The target is a GNAT family acetyltransferase from Priestia.

Target sequence: MKIIKLTYLAKRDIKELLTESQEEGFFFFTKLVAEYKNRQNVFNKTGERLWGVYGEQNKLIGVAGLNQNSYSQYANAGRVRRFYVSAQFRIKGIGKRLLKAVIHYAENSYDSLVLYIDTDEAKLFYERNGFKRVYNQHKITHEYKLKNVH

Starting minibinder sequence: GKVNISIRYADSPETYKAIYDLDKKEIISAAEGLEVKKIKSKNDEGQVFQLNLKGDKIILIVDDDGTVALYLADLDVKVFKDENGILHVDIEKL

All structures and binding outcomes described here come from computation, and none has been measured.

## Variant 1: I61F

I61F gives a large predicted improvement on the starting design. In binder strand 6, I61 rests against target T30 and K31. F61 keeps those contacts and also reaches target F27, which suggests that the larger aromatic side chain covers this helical surface more fully. Nearby, binder S41 gains a hydrogen bond to the F27 backbone. The replacement is carried forward in the running best.

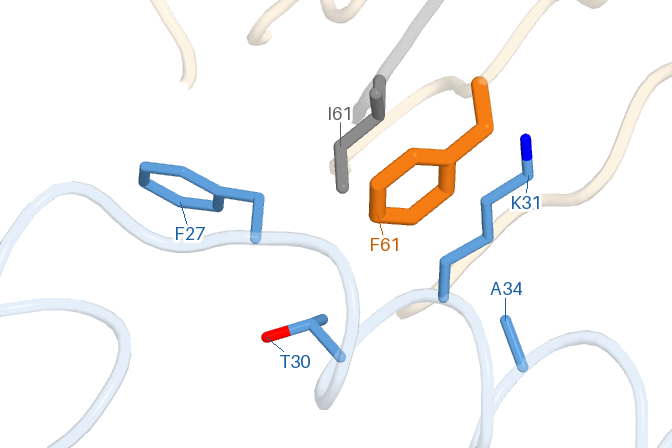
I61F, with the old side chain in gray, the new one in orange, and target F27, T30, K31 and A34 in blue. Only one of the repeated predictions is pictured each time, with dashes for its possible hydrogen bonds; the discussion ignores those that don't recur across predictions.

## Variant 2: D76Y+V79N

The predicted effect of D76Y+V79N on binding is roughly neutral. In binder strand 8, D76 forms a salt bridge with target K37, while V79 touches target N38 and hydrogen-bonds to it through the binder backbone. Neither new residue holds a lasting contact, so these interactions appear to contribute little. The running best stays as it is.

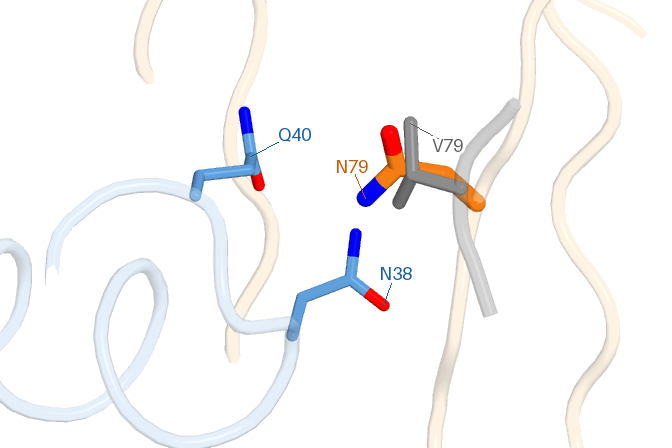
V79N beside target N38 and Q40.

## Variant 3: N43V

The N43V variant's modelled grip on the target is looser than that of the running best. Binder loop residue N43 lies against target F28, I117 and T119, with hydrogen bonds to D118 and T119. Valine keeps only the F28 contact, and the neighboring loop residues change partners. Its side chain cannot form hydrogen bonds, which probably costs the loop an anchor. N43 is retained.

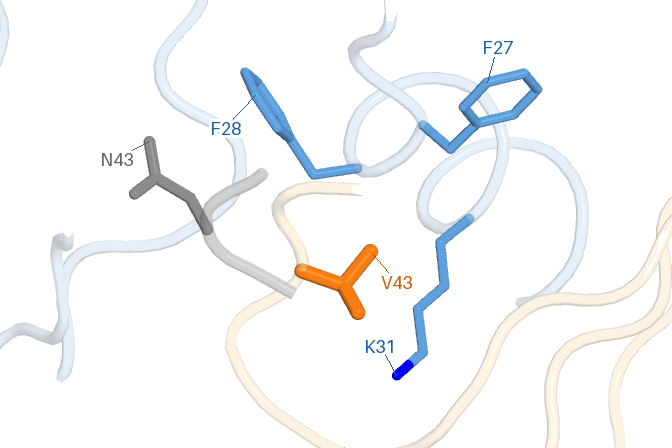
N43V near target F27, F28 and K31, with the old binder laid onto the new pose.

## Variant 4: E45D+A69N

In predicted binding, E45D+A69N is a large step backward from the running best. Binder loop residue E45 forms salt bridges with target R79 and R81, touches Y116, and hydrogen-bonds through its backbone to K139. D45 has only a backbone hydrogen bond to target K31. In binder strand 7, A69 hardly meets the target, whereas N69 contacts E35 and hydrogen-bonds to N38 and Q40.

Aspartate keeps the charge but may be too short to reach the arginines. The added bulk at position 69 could also shift the binder, so the cause is not isolated. Neither replacement is kept.

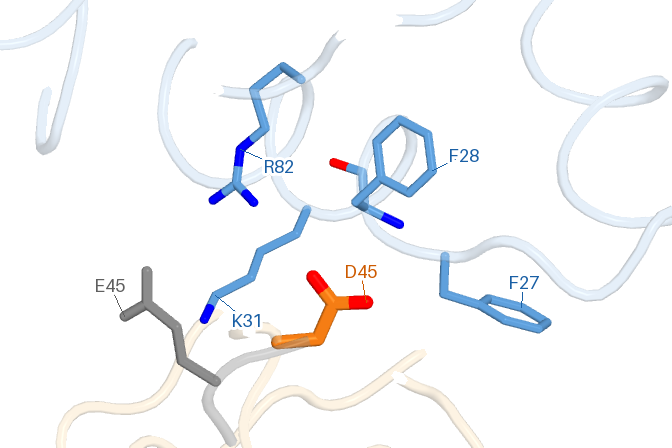
E45D near target F27, F28, K31 and R82, with the old binder laid onto the new pose.

## Variant 5: S41A+N43D

The S41A+N43D variant's expected affinity stays near that of the running best. In the binder loop, A41 still touches target F27 but lacks the serine's hydrogen bond to its backbone. D43 leaves target I117, D118 and T119 to lie along F26, F27 and F28, hydrogen-bonding to the F27 and F28 backbones. A carboxylate suits the exposed amides at the start of a helix, so this arrangement may offset the losses. The pair is not adopted.

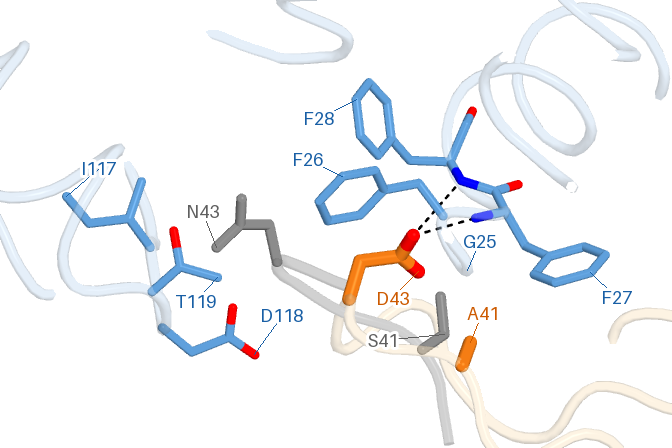
S41A+N43D with target G25 to F28 and I117 to T119.

## Variant 6: N43F+V77N

In silico, the N43F+V77N variant's affinity declines relative to the running best. Binder F43 settles against target F27, F28 and K31, giving up the asparagine's hydrogen bonds to D118 and T119. Binder position 77, in strand 8, only grazes target N38 with either side chain. As with N43V, nonpolar contact seems a poor substitute for hydrogen bonding at position 43, although V77N may contribute. Both are set aside.

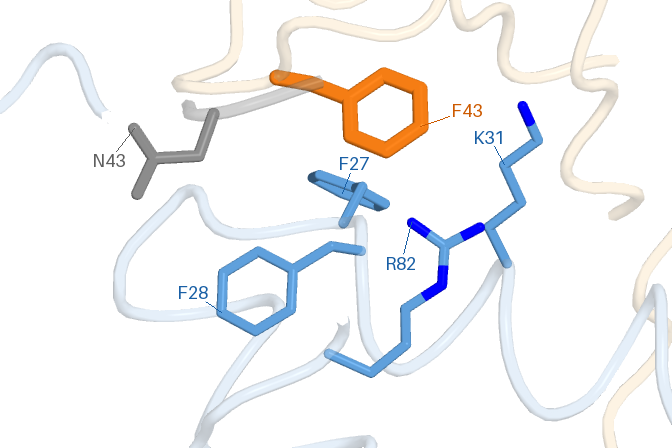
N43F near target F27, F28, K31 and R82, with the old binder laid onto the new pose.

## Variant 7: D44Q

D44Q brings essentially no predicted change from the running best. Binder loop residue D44 has only marginal contact with target F27, F28, K31 and Y116. The longer, neutral glutamine leans on F28 and hydrogen-bonds to its backbone. These additions bring no evident benefit, and D44 stays.

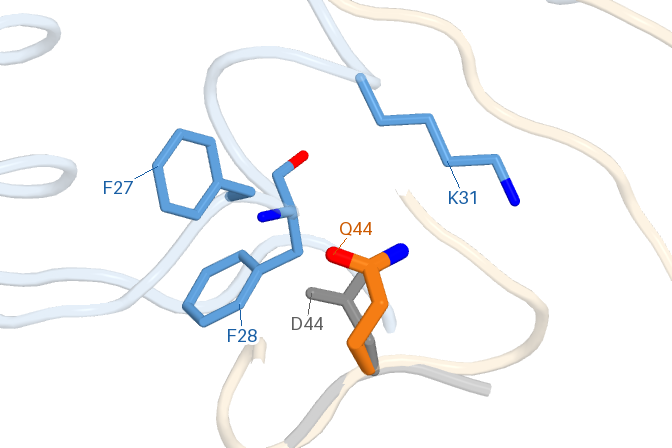
D44Q beside target F27, F28 and K31.

## Variant 8: D44A+F61G

The computed effect of D44A+F61G on binding is strongly unfavorable. The binder cannot be placed reliably on the target, so there are no new contacts to interpret. In the running best, binder D44 is peripheral, while F61 covers target F27, T30 and K31. Loss of the ring is the likelier cause, especially as glycine also tends to destabilize strands, but the replacements are not separated here. Neither is kept.

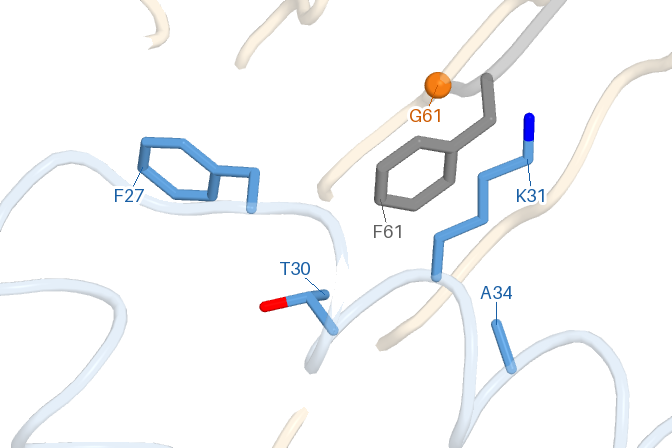
F61G with target F27, T30, K31 and A34.

## Variant 9: I39Y+E45F

The I39Y+E45F variant's predicted hold on the target is much looser than that of the running best. Binder loop position 39 contacts target F27 as either isoleucine or tyrosine. Binder F45, however, finds no stable partner in place of the glutamate's salt bridges to target R79 and R81. Removing the acid from this basic patch plausibly explains the decline, though the bulkier Y39 may share the blame. The running best is unchanged.

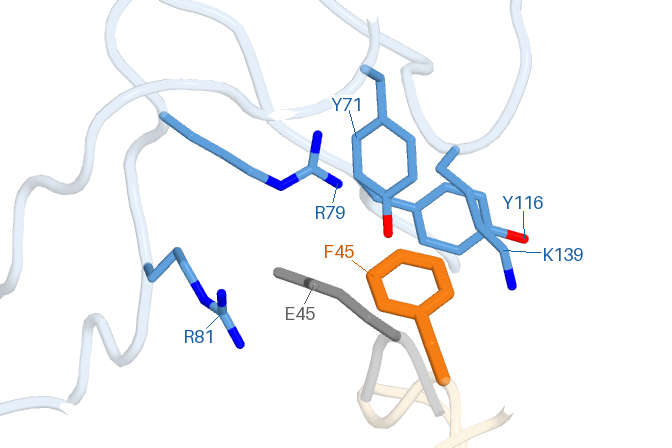
E45F with target Y71, R79, R81, Y116 and K139.

## Variant 10: L70Y+V79L

In modelled binding, L70Y+V79L falls far behind the running best. Binder L70, in strand 7, only brushes target A34, while Y70 makes a backbone hydrogen bond to target N38. Binder L79 still touches N38 but loses the backbone hydrogen bond that V79 makes. Farther away, binder N43 loses its contact with target I117 and a hydrogen bond to T119.

The local contacts do not explain so large a decline, since variant 2 tolerates losing the same bond at position 79. The larger side chains may disturb how the binder's sheet sits. Both are dropped.

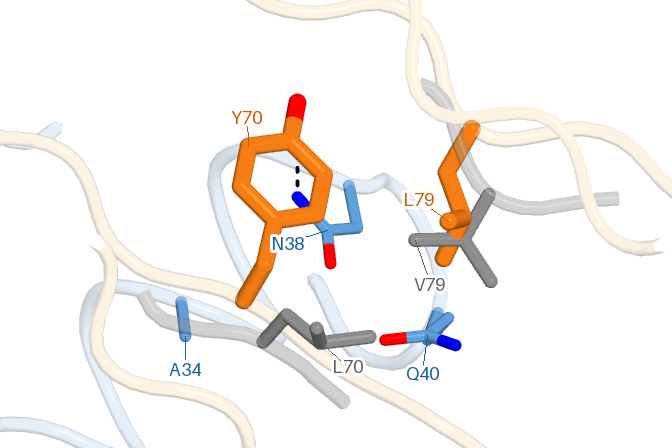
L70Y+V79L beside target A34, N38 and Q40.

## Variant 11: D44N+D63N

The D44N+D63N variant's predicted affinity is maintained at about the level of the running best. Binder position 44 remains at the fringe of the interface. In binder strand 6, D63 forms a salt bridge with target K31 but also lies near the acidic E35, whereas N63 simply hydrogen-bonds to K31. Removing the charge may give up attraction and repulsion in similar measure. Both aspartates stay.

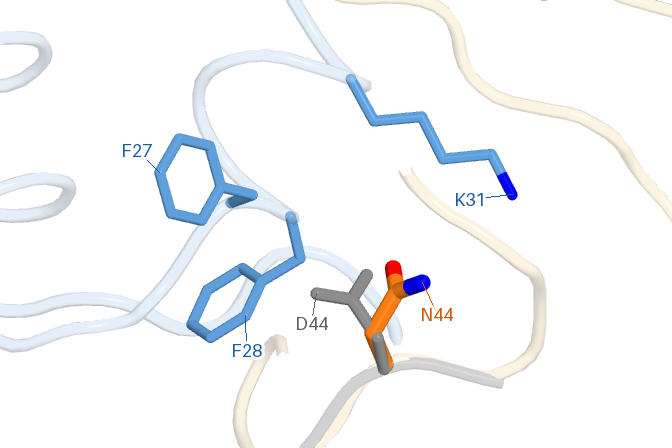
D44N beside target F27, F28 and K31.

## Variant 12: K42H+D64P

In silico, the K42H+D64P variant's affinity improves over the running best. Binder loop residue K42 hydrogen-bonds to the backbones of target E24 and G25. H42 exchanges those bonds for a hydrogen bond to target D118, while staying against F26 and T119. In another binder loop, P64 rests on target K139 in place of the D64 hydrogen bond to H138.

Elsewhere, binder D44 gains a salt bridge with target R82, and binder E45 gains a hydrogen bond to target Y71. Proline may help by stiffening its loop, but neither replacement can take sole credit. Both enter the running best.

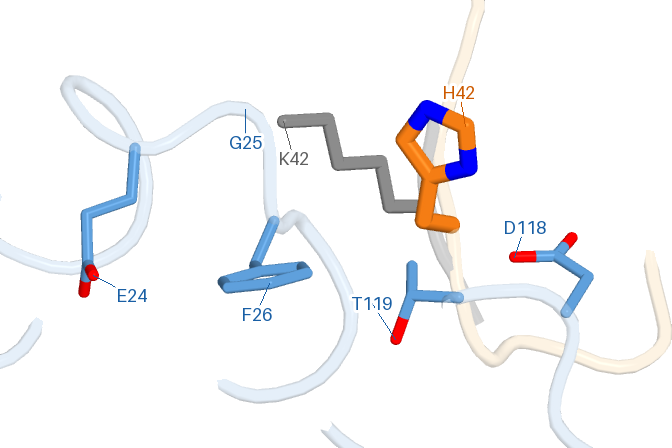
K42H with target E24, G25, F26, D118 and T119.

## Variant 13: D44Q+V79T

D44Q+V79T shows no appreciable predicted change from the running best. Binder D44 now touches target F28 and forms salt bridges with K31 and R82, and Q44 keeps only the F28 contact. In binder strand 8, T79 hydrogen-bonds to target N38 where valine simply rests against it. The salt bridges at position 44 appear dispensable, unless the threonine compensates for them. Neither replacement is adopted.

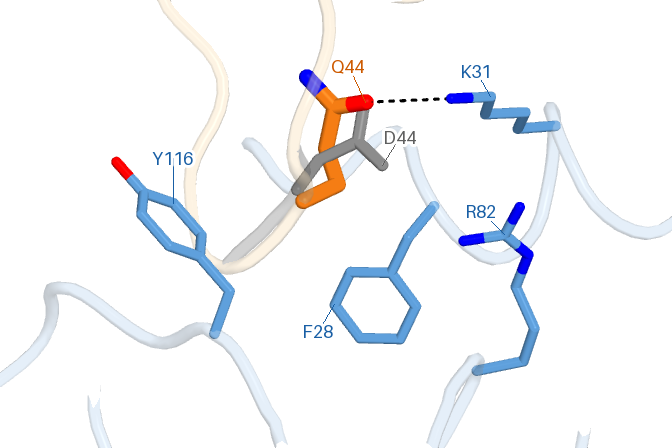
D44Q with target F28, K31, R82 and Y116.

## Variant 14: H42K+L70A

The expected effect of H42K+L70A on binding is favorable relative to the running best. The restored binder K42 gives up the histidine's bond to target D118 and regains hydrogen bonds to the E24 and G25 backbones. Binder A70, like the leucine before it, scarcely reaches target A34, so its contacts offer no explanation.

A smaller residue at position 70 may let strand 7 settle better, which would fit the decline with L70Y+V79L, but this effect is not isolated. Both replacements are carried forward, alongside F61 and P64.

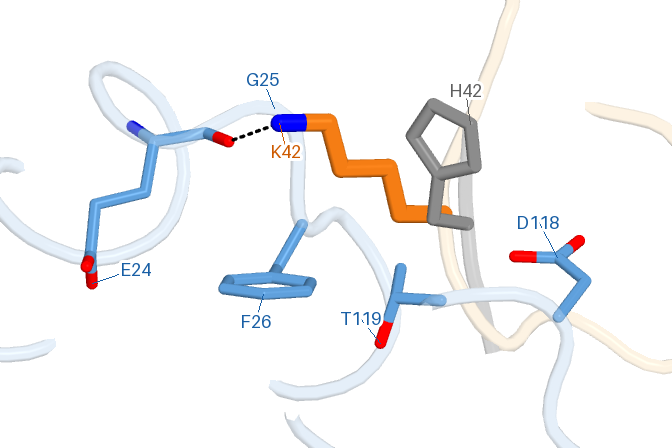
H42K with target E24, G25, F26, D118 and T119.

## Variant 15: Y71M

The Y71M variant's computed grip is far looser than that of the running best. In strand 7, binder Y71 lies against target T30 and V33, whereas methionine shifts to V33 and A34. Binder E45 also loses its hydrogen bond to the target's own Y71, and binder V79 loses its backbone bond to target N38. The rigid ring probably seats the sheet on the target helix in a way that a flexible side chain cannot. The tyrosine is retained.

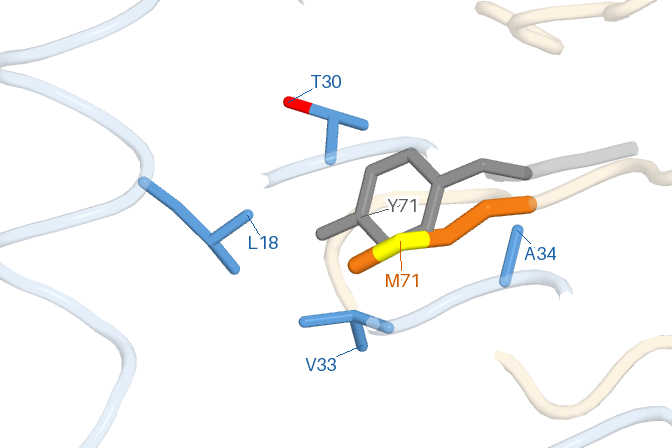
Binder Y71M beside target L18, T30, V33 and A34.

## Variant 16: D44R+E45R

For predicted binding, D44R+E45R is a major setback from the running best. Binder R44 touches target D118, where D44 makes only glancing contact. Binder R45 loses the salt bridges to target R79 and R81 and puts a positive charge near R81 and K139. Repulsion is a likely cause, consistent with the other variants that remove E45, although R44 may add to it. Neither is kept.

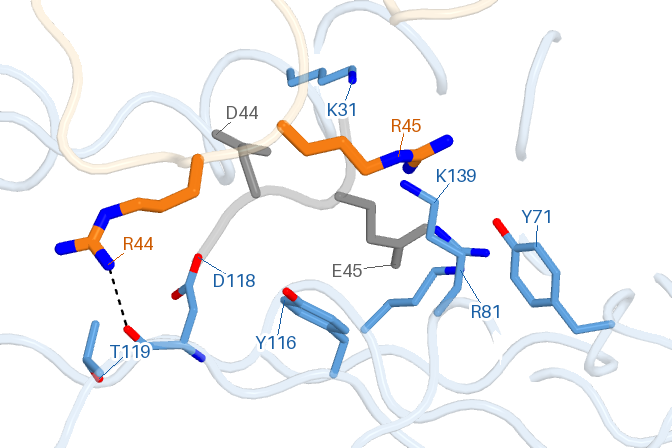
D44R+E45R with target K31, Y71, R81, Y116, D118, T119 and K139.

## The overall best and what the predictions favor

Variant 14 ranks highest. It differs from the start by I61F+D64P+L70A and is predicted to bind far better, with a confidently modelled interface.

Final sequence: GKVNISIRYADSPETYKAIYDLDKKEIISAAEGLEVKKIKSKNDEGQVFQLNLKGDKIILFVDPDGTVAAYLADLDVKVFKDENGILHVDIEKL

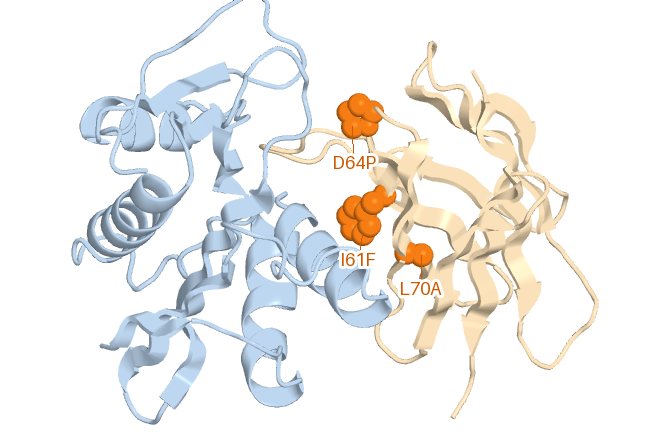
The whole final complex, with the target in pale blue, the binder in pale orange, and side chains that differ from the start as orange spheres.

The predictions favor aromatic side chains against the target helix from F27 to A34. Binder F61 and Y71 have the clearest support, each from a single replacement. Binder I39 and V48 add nonpolar contact with target F27.

In the binder loop, they favor a small hydrogen-bonding side chain at position 43: asparagine engages target D118 and T119, and aspartate is tolerated alongside S41A. Position 45 appears to need glutamate's charge and reach toward target R79 and R81, although every replacement there comes paired with another. Binder P64 and A70 are favored together, with K42 bonding to the target backbone at E24 and G25.

Binder positions 44, 63, 76 and 79 accept the neutral polar residues tried without a predicted gain. The predictions argue against removing the rings at 61 and 71, placing a nonpolar residue at 43, or shortening, neutralizing or reversing the charge of the side chain at 45. More tentatively, they also disfavor added bulk at 70.